# Antibody substitutions against the putative HNH nuclease YajD

The target was YajD, a putative HNH nuclease from Bacillota, possibly a single domain of it: MARHPEVYKNKQWEPARQFVIIRANGLCEECHAKGIIKPGKEVDHIIELTDANKHDWNIAYNPENLQYLCTDCHNHKSGRSTGLQDFLIPPISQEGS

The starting binder was an antibody Fv: VH: QVQLVQSGAEVKKPGSSVKVSCKASGGTFRGYPVSWVRQAPGQGLEWMGWISPIFGITNYAQKFQGRVIITADESSNTAYMELNSLKSEDTAVYYCAKRDSYFEYVNGKRSLRYKEIWGQGTMVTVSS VL: DIVLTQTPLSLPVSLGDQASISCRSSQSLGSPNSFNSLHWYLQKPGQSPKLLIYKVSNRASGVPDRFSGSGSGTDFTLKISRVEAEDLGVYFCSQNQFFGPITFGAGTKLELK

Folding the sequences together gives this model.
């Protein structure tokens, strides 16, 4: 049983999951960041769900708080969450130019 | 090269309705929310609402609740905003806007990027 | 709803000046555990608004490095180190979350003296 099963039973979960898998092109996003092409397996929360935050849709269902991971990355993740810092660091690639 | 192309200007009488279209060209509409924002002449920006087609959700600003209907047709890459019971103070330019968010990967580091595009605007004039 | 208060509402400048625009929110924004954050837009005369700075300090694609954003909590600032003619127009701050209302400040008109 996943922790906080009510989150995954809410009708917003599957659209959020689909959004993230499509964004990731089916690949593990953490492996892809390392230059490794590996299929994803699970959609995972970047900021972990807690009893205090699980009802906030911007934590539970916002694609910006979700990532698509392979099993290995998912199992290793507990020491790697950086919260919102990843969203504050500008990429070096050009967008739309 | 994605662009949002809106329907043309309209002149309406008080009490009538207007429906403005917003079509994505040169790319995909799918999945990302579309917002509607208006600007009365000489005034600031006023958010009206948004639709997220993949979530099947709309969210309306309190001021427009009950008068605005925002819809999307993913097969035609088009969003619509309908405003009912028009008044003279509804005279404004109406914009659609779309923000895509995605991850870019640099040196093994994931960074969230925004790409945001706005339609050209649709002037709606409400006068008797 | 979150109220954003911009100051000044009008900012006359000469080309080459440094310009600074303030945005104050009625609630704290941009914490590490929040996806509610502050953004800046520029609307040039006769044009649609354009995203300039997102998430307080990140420049959108194609935005020159003379633009910088800073701030935390309730107080945010947009700076232009050397104003050019193409920078004239109205600047808006904005806040949003993925699932929530969007609000804008009233705007700051950057104009020549």
């Amino acid at each position: 049983m996943a922790r906080h099963p009510e989150v995954y039973k809410n009708k917003q979960w599957e659209p959020a999951r689909q959004f993230v898998i499509i964004r990731a092109n089916g690949l593990c996003e953490e492996c892809h960041a390392k230059g490794i092409i590996k299929p994803g397996k699970e959609v995972d929360h970047i900021i972990e769900l807690t009893d205090a935050n699980k009802h906030d849709w911007n934590i539970a269902y916002n694609p910006e708080n979700l990532q698509y991971l392979c099993t290995d990355c998912h199992n290793h993740k507990s020491g790697r969450s950086t919260g919102l810092q990843d969203f504050l660091i500008p990429p070096i690639s050009q967008e739309g130019s | 090269q994605v662009q949002l192309v809106q329907s043309g200007a309209e002149v309406k009488k008080p009490g009538s309705s207007v429906k403005v279209s917003c079509k994505a060209s040169g790319g995909t509409f799918r999945g990302y929310p579309v917002s509607w924002v208006r600007q009365a002449p000489g005034q600031g920006l006023e958010w009206m609402g948004w639709i997220s087609p993949i979530f099947g959700i709309t969210n309306y600003a309190q001021k427009f609740q009950g008068r605005v209907i925002i819809t999307a047709d993913e097969s035609s890459n088009t969003a619509y905003m309908e405003l009912n019971s028009l008044k003279s103070e509804d005279t404004a330019v109406y914009y659609c806007a779309k923000r895509d968010s995605y991850f870019e990967y640099v040196n093994g580091k994931r960074s969230l990027r925004y790409k945001e595009i706005w339609g050209q605007g649709t002037m709606v004039t409400v006068s008797s | 709803d979150i109220v954003l208060t911009q100051t000044p509402l009008s900012l006359p400048v000469s080309l080459g000046d440094q310009a600074s625009i303030s945005c104050r929110s009625s609630q704290s924004l941009g914490s590490p555990n929040s996806f509610n954050s502050l953004h800046w837009y520029l609307q040039k005369p006769g044009q649609s608004p354009k995203l300039l700075i997102y998430k307080v300090s990140n420049r959108a694609s194609g935005v020159p490095d003379r633009f910088s954003g800073s701030g935390s909590g309730t107080d945010f600032t947009l700076k232009i180190s050397r104003v050019e003619a193409e920078d004239l127009g109205v600047y808006f701050c904005s806040q949003n979350q993925f699932f929530g209302p969007i609000t804008f400040g009233a705007g700051t008109k950057l104009e020549l003296k």

Binder residues carry HC (heavy chain) or LC (light chain), numbered sequentially along each chain; all others belong to the target. Every structure and outcome here was computed, with designs judged by a model's score for the interface, and nothing was measured.

The site was largely helical. CDR-H1 and CDR-H2 met the target around Phe19, CDR-H3 reached from Arg23, Glu29 and Ala33 to Glu64 and Gln67, and the light chain covered Ile47 and much of the stretch from Trp57 to Asn65. Each round altered the best design so far, called the reference, and was compared with it.

## Round 1: LC Phe99→His

LC Phe99, in CDR-L3, lay against Trp57, Asn58, Tyr61 and Asn62, with a backbone hydrogen bond to Asn58. Histidine was inferior by the score and was dropped. It kept no steady contact, and the antibody adopted a different pose. A smaller, polar ring probably suited this partly aromatic patch less well.

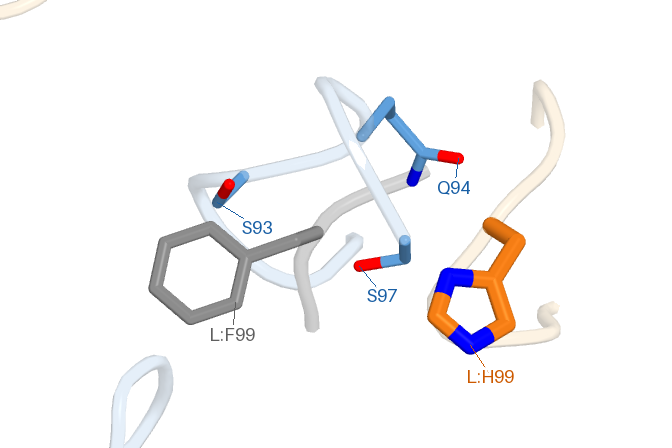
LC Phe99→His near target Ser93, Gln94 and Ser97, with the old binder laid onto the new pose (old side chain gray, new orange, target blue). The close-ups each come from a single predicted structure, whose polar contacts are dashed; some don't hold up in repeat predictions, and the text doesn't count them.

## Round 2: HC Gly108→Arg and LC Ser34→Ile

HC Gly108 in CDR-H3 grazed Ala33, while LC Ser34 in CDR-L1 had no consistent partner. Together the substitutions left the score about level, so neither was kept. In a shifted pose, LC Ile34 packed against Ile46, Ile47 and Asn65, HC Arg108 brushed Ala33, Lys34 and Ile92, and HC Arg110 gained Ala33. Extra contacts did not add up to a predicted benefit.

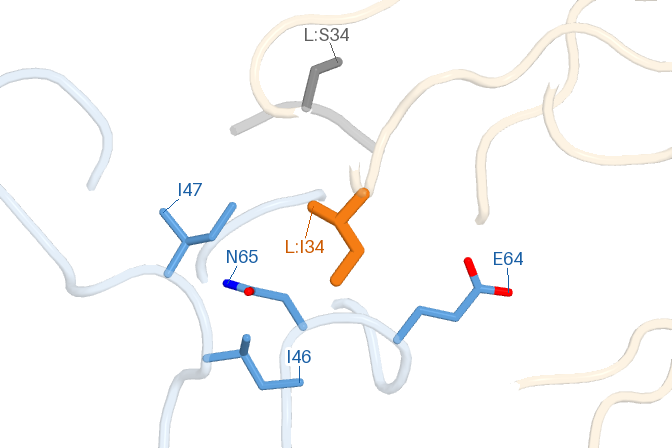
LC Ser34→Ile with target Ile46, Ile47, Glu64 and Asn65, the old binder laid onto the new pose.

## Round 3: HC Lys115→Tyr

HC Lys115, near the end of CDR-H3, made no lasting contact with the target. Tyrosine was computed to be strongly unfavorable, and the reference stood. The variant could not be placed with confidence. Contacts do not explain this, though the lysine may have supported the loop's shape.

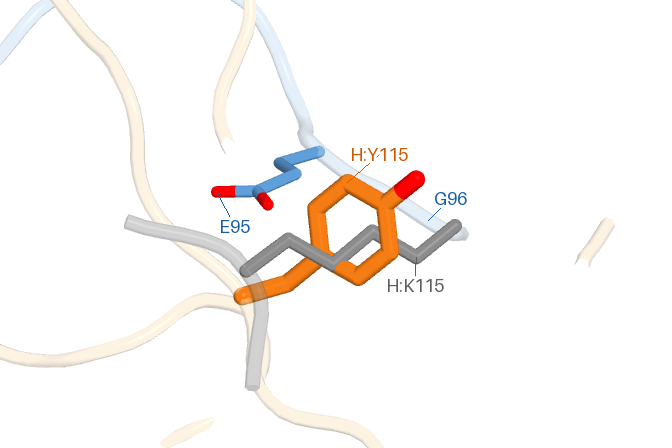
HC Lys115→Tyr with target Glu95 and Gly96, the variant laid onto the earlier pose.

## Round 4: HC Ile57→Lys

HC Ile57 in CDR-H2 only skimmed Gln12 and Trp57. Lysine proved far inferior by the score and was discarded. No reliable pose emerged, perhaps because a flexible, charged chain could not replace a compact hydrophobic one beside the binding loop's other nonpolar residues.

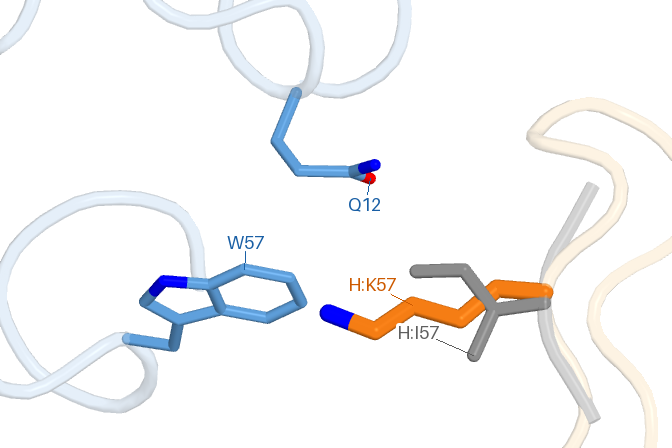
HC Ile57→Lys with target Gln12 and Trp57, the variant laid onto the earlier pose.

## Round 5: LC Phe98→Leu

LC Phe98 in CDR-L3 rested on Phe19, Asn62 and Pro63, its backbone hydrogen-bonded to Asn58. The computed effect of leucine was highly unfavorable, so phenylalanine stayed. The pose became uncertain, suggesting that hydrophobicity was not enough without a broad, flat ring.

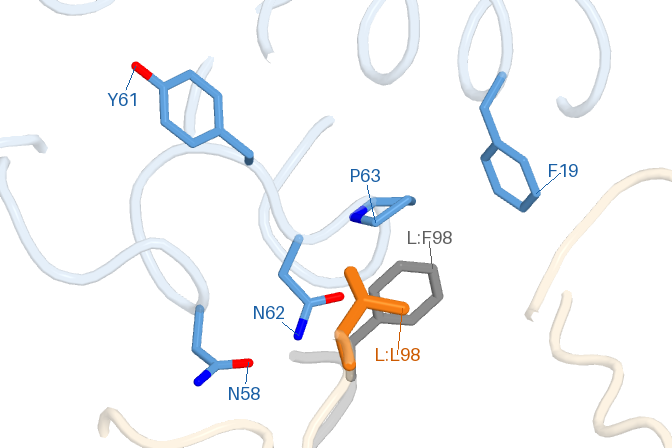
LC Phe98→Leu with target Phe19, Asn58, Tyr61, Asn62 and Pro63.

## Round 6: LC Phe99→Gln

This round again replaced the ring that covered Trp57, Asn58, Tyr61 and Asn62. By the score, glutamine was inferior, and it was not retained. The antibody settled in another pose, where LC Gln99 merely brushed Gln94, Glu95 and Ser97 in the target's tail. As with histidine, a polar side chain seemed unable to hold the original patch.

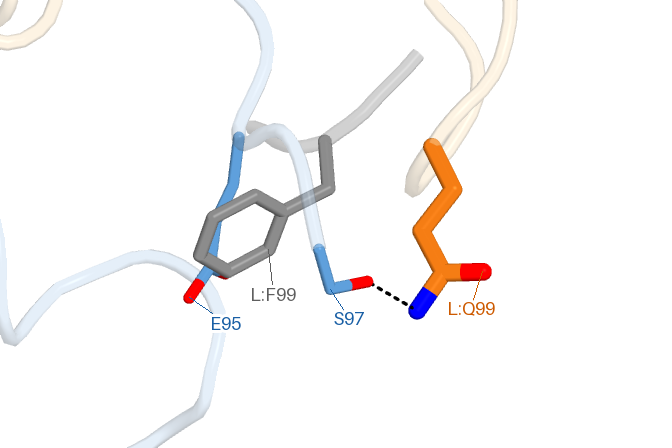
LC Phe99→Gln with target Glu95 and Ser97, the old binder laid onto the new pose.

## Round 7: LC Phe35→Lys

LC Phe35 in CDR-L1 contacted Ile47, Ile59, Glu64 and Asn65. Lysine was computed to be very unfavorable and was set aside. The model found no dependable pose. Any attraction to Glu64 probably could not repay the lost packing against two isoleucines.

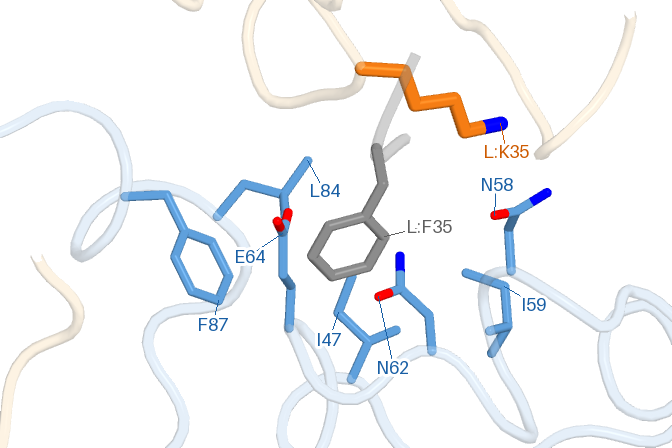
LC Phe35→Lys with target Ile47, Ile59 and Glu64, the variant laid onto the earlier pose.

## Round 8: HC Asn107→Tyr and HC Arg110→Leu

Within CDR-H3, HC Asn107 grazed Ala33 and HC Arg110 hydrogen-bonded to Gln67. The pair was superior by the score and became the reference. HC Tyr107 had no steady partner, and HC Leu110 lightly touched Ala33 and Gln67. As the pose shifted, HC Arg30 gained packing on Ile22, while LC Gln97 lost its hydrogen bond to Asn58. The benefit may have come from reseating the antibody, but this round could not credit either substitution alone.

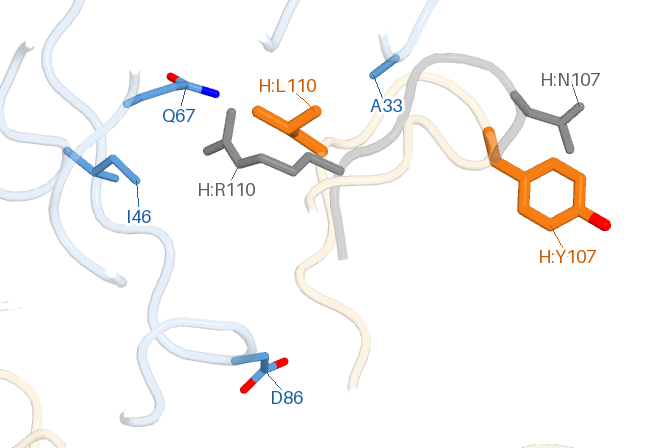
HC Asn107→Tyr and HC Arg110→Leu with target Ala33, Ile46, Gln67 and Asp86.

## Round 9: HC Arg99→Gly

HC Arg99, at the base of CDR-H3, had no regular contact with the target. Glycine came out far inferior by the score, leaving the reference unchanged. The pose was unresolved. No lost contact accounts for that, but glycine may have loosened the long loop.

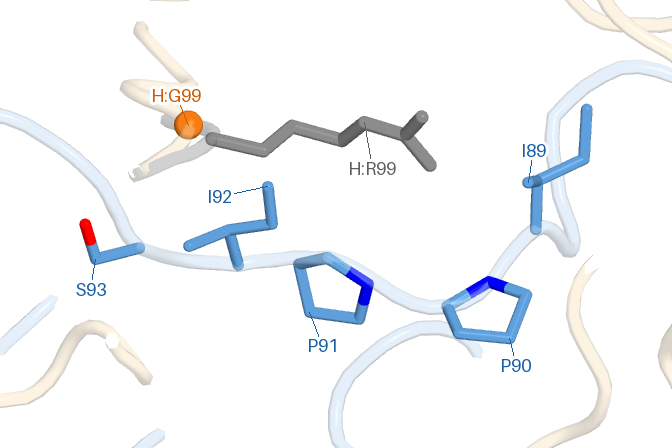
HC Arg99→Gly with target residues Ile89 through Ser93, the variant laid onto the earlier pose.

## Round 10: HC Ser101→Phe and LC Phe35→Gly

HC Ser101 in CDR-H3 just reached Arg23 and Glu64, while LC Phe35 lay against Ile47, Ile59 and Asn65. The combination was computed to be sharply unfavorable and was rejected. It gave no trustworthy pose. Losing the light-chain ring was a plausible cause, given round 7, but the two effects could not be separated here.

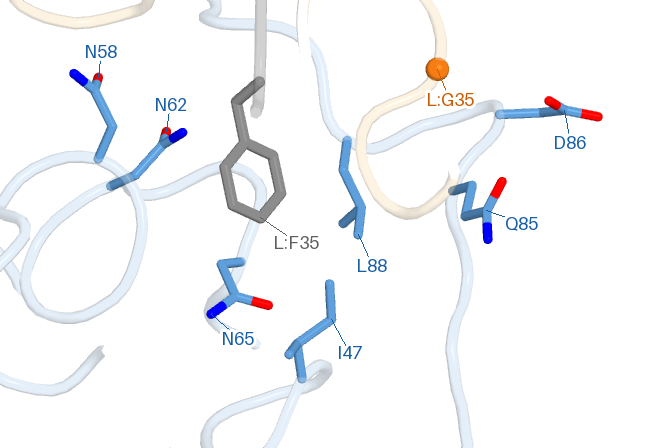
LC Phe35→Gly with target Ile47, Asn58, Asn62 and Asn65, the variant laid onto the earlier pose.

## Round 11: HC Leu112→Ile

HC Leu112 in CDR-H3 leaned on Glu64. Its isomer was far inferior by the score, so leucine remained. The model could not settle on a pose. Isoleucine branches closer to the backbone, which may have disturbed the loop or its fit against Glu64.

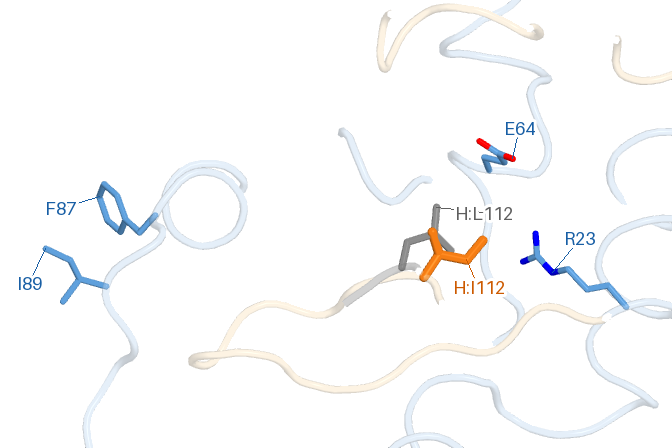
HC Leu112→Ile with target Arg23, Glu64, Phe87 and Ile89.

## Round 12: HC Gly31→Pro

HC Gly31 in CDR-H1 made no steady contact. Proline was computed to be favorable and joined the reference. Its ring packed against Phe19 and Ile22, while the pose shifted and HC Phe103 lost Arg23. Proline likely supplied nonpolar surface for this helix face and may also have stiffened the loop.

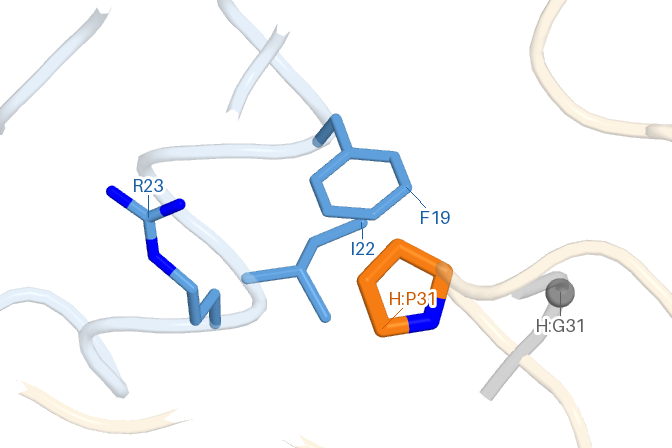
HC Gly31→Pro with target Phe19, Ile22 and Arg23.

## Round 13: HC Tyr107→Asn

This substitution restored the original residue where HC Tyr107 had no stable partner. The score was essentially unchanged, and the reference kept tyrosine. The pose shifted, but asparagine found no partner either. That pointed to HC Leu110 as the likelier source of the gain in round 8.

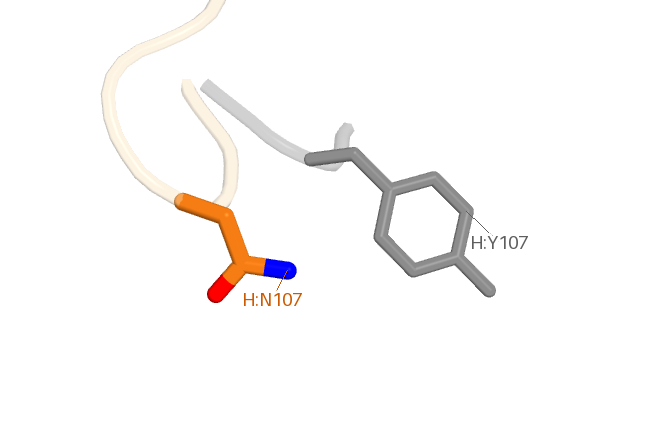
HC Tyr107→Asn, the old binder laid onto the new pose, with no target residue close enough to draw.

## Round 14: LC Phe98→Gln

LC Phe98 still sat against Phe19, Asn62 and Pro63, with its backbone bond to Asn58. Glutamine was computed to be severely unfavorable and went no further. As with leucine, no convincing pose appeared. Both residues could in principle make the backbone bond, so the missing aromatic ring was the likelier problem.

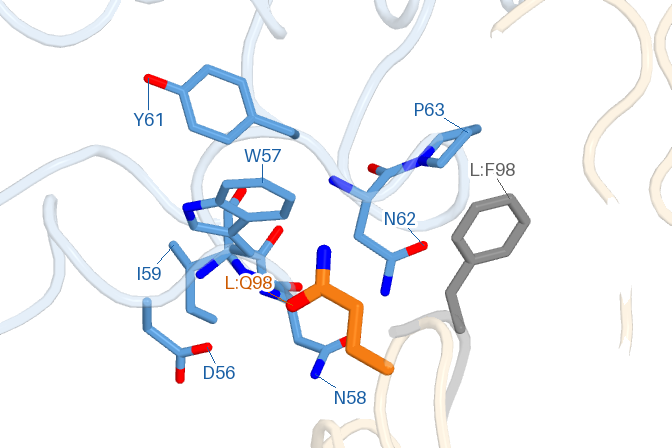
LC Phe98→Gln with target Asn58, Tyr61, Asn62 and Pro63, the variant laid onto the earlier pose.

## Round 15: HC Ser101→Phe

HC Ser101 now made only glancing contact with Arg23. Phenylalanine, this time alone, was superior by the score and was carried forward. In a shifted pose it packed against Phe19, Arg23, Pro63 and Glu64, and HC Tyr32 gained Arg23. The ring apparently filled space that serine had left open. This made LC Gly35 the main suspect in round 10, although that variant also lacked HC Pro31.

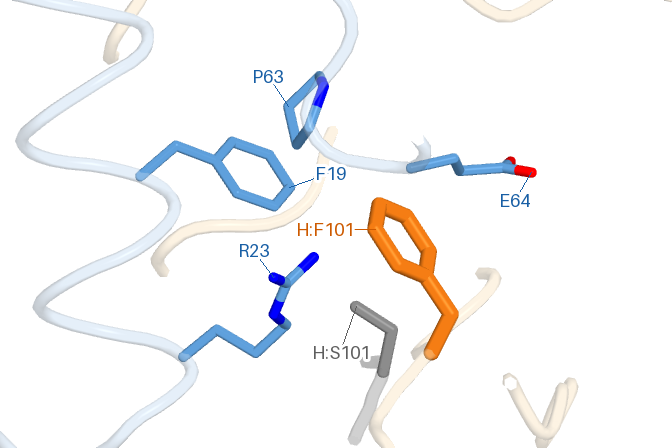
HC Ser101→Phe with target Phe19, Arg23, Pro63 and Glu64.

## What YajD wants from a binder

The best design carried HC Gly31→Pro, HC Ser101→Phe, HC Asn107→Tyr and HC Arg110→Leu. It was far superior to the start by the score, with a confidently predicted interface: VH: QVQLVQSGAEVKKPGSSVKVSCKASGGTFRPYPVSWVRQAPGQGLEWMGWISPIFGITNYAQKFQGRVIITADESSNTAYMELNSLKSEDTAVYYCAKRDFYFEYVYGKLSLRYKEIWGQGTMVTVSS VL: DIVLTQTPLSLPVSLGDQASISCRSSQSLGSPNSFNSLHWYLQKPGQSPKLLIYKVSNRASGVPDRFSGSGSGTDFTLKISRVEAEDLGVYFCSQNQFFGPITFGAGTKLELK

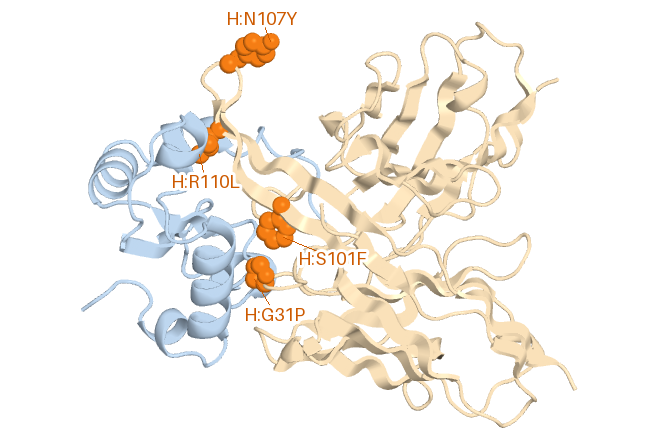
The final complex, with the target pale blue, the binder pale orange and side chains that differ from the start as orange spheres.

The predictions favored nonpolar, mostly aromatic packing around Phe19 and Pro63. HC Pro31, HC Tyr32, HC Ile54, HC Phe55, HC Phe101 and LC Phe98 all converged on Phe19. Phenylalanine was also preferred at LC 99, against Trp57 and Tyr61, and at LC 35, against Ile47.

Polar contacts in the final model centered on two target residues. Asn58 hydrogen-bonded to LC Gln97 and the backbones of LC Phe98 and LC Phe99. Glu64 formed a hydrogen bond with HC Tyr114 and a salt bridge with LC Lys55, and packed against HC Leu112. Toward the edge, HC Leu110 rested on Glu30, while HC 107 accepted tyrosine or asparagine.

The predictions argued against replacing the three light-chain phenylalanines with smaller, polar or charged residues, putting lysine at HC 57, or trading HC Leu112 for isoleucine. They also favored keeping HC Arg99 and HC Lys115, which mattered despite having no steady contact with the target.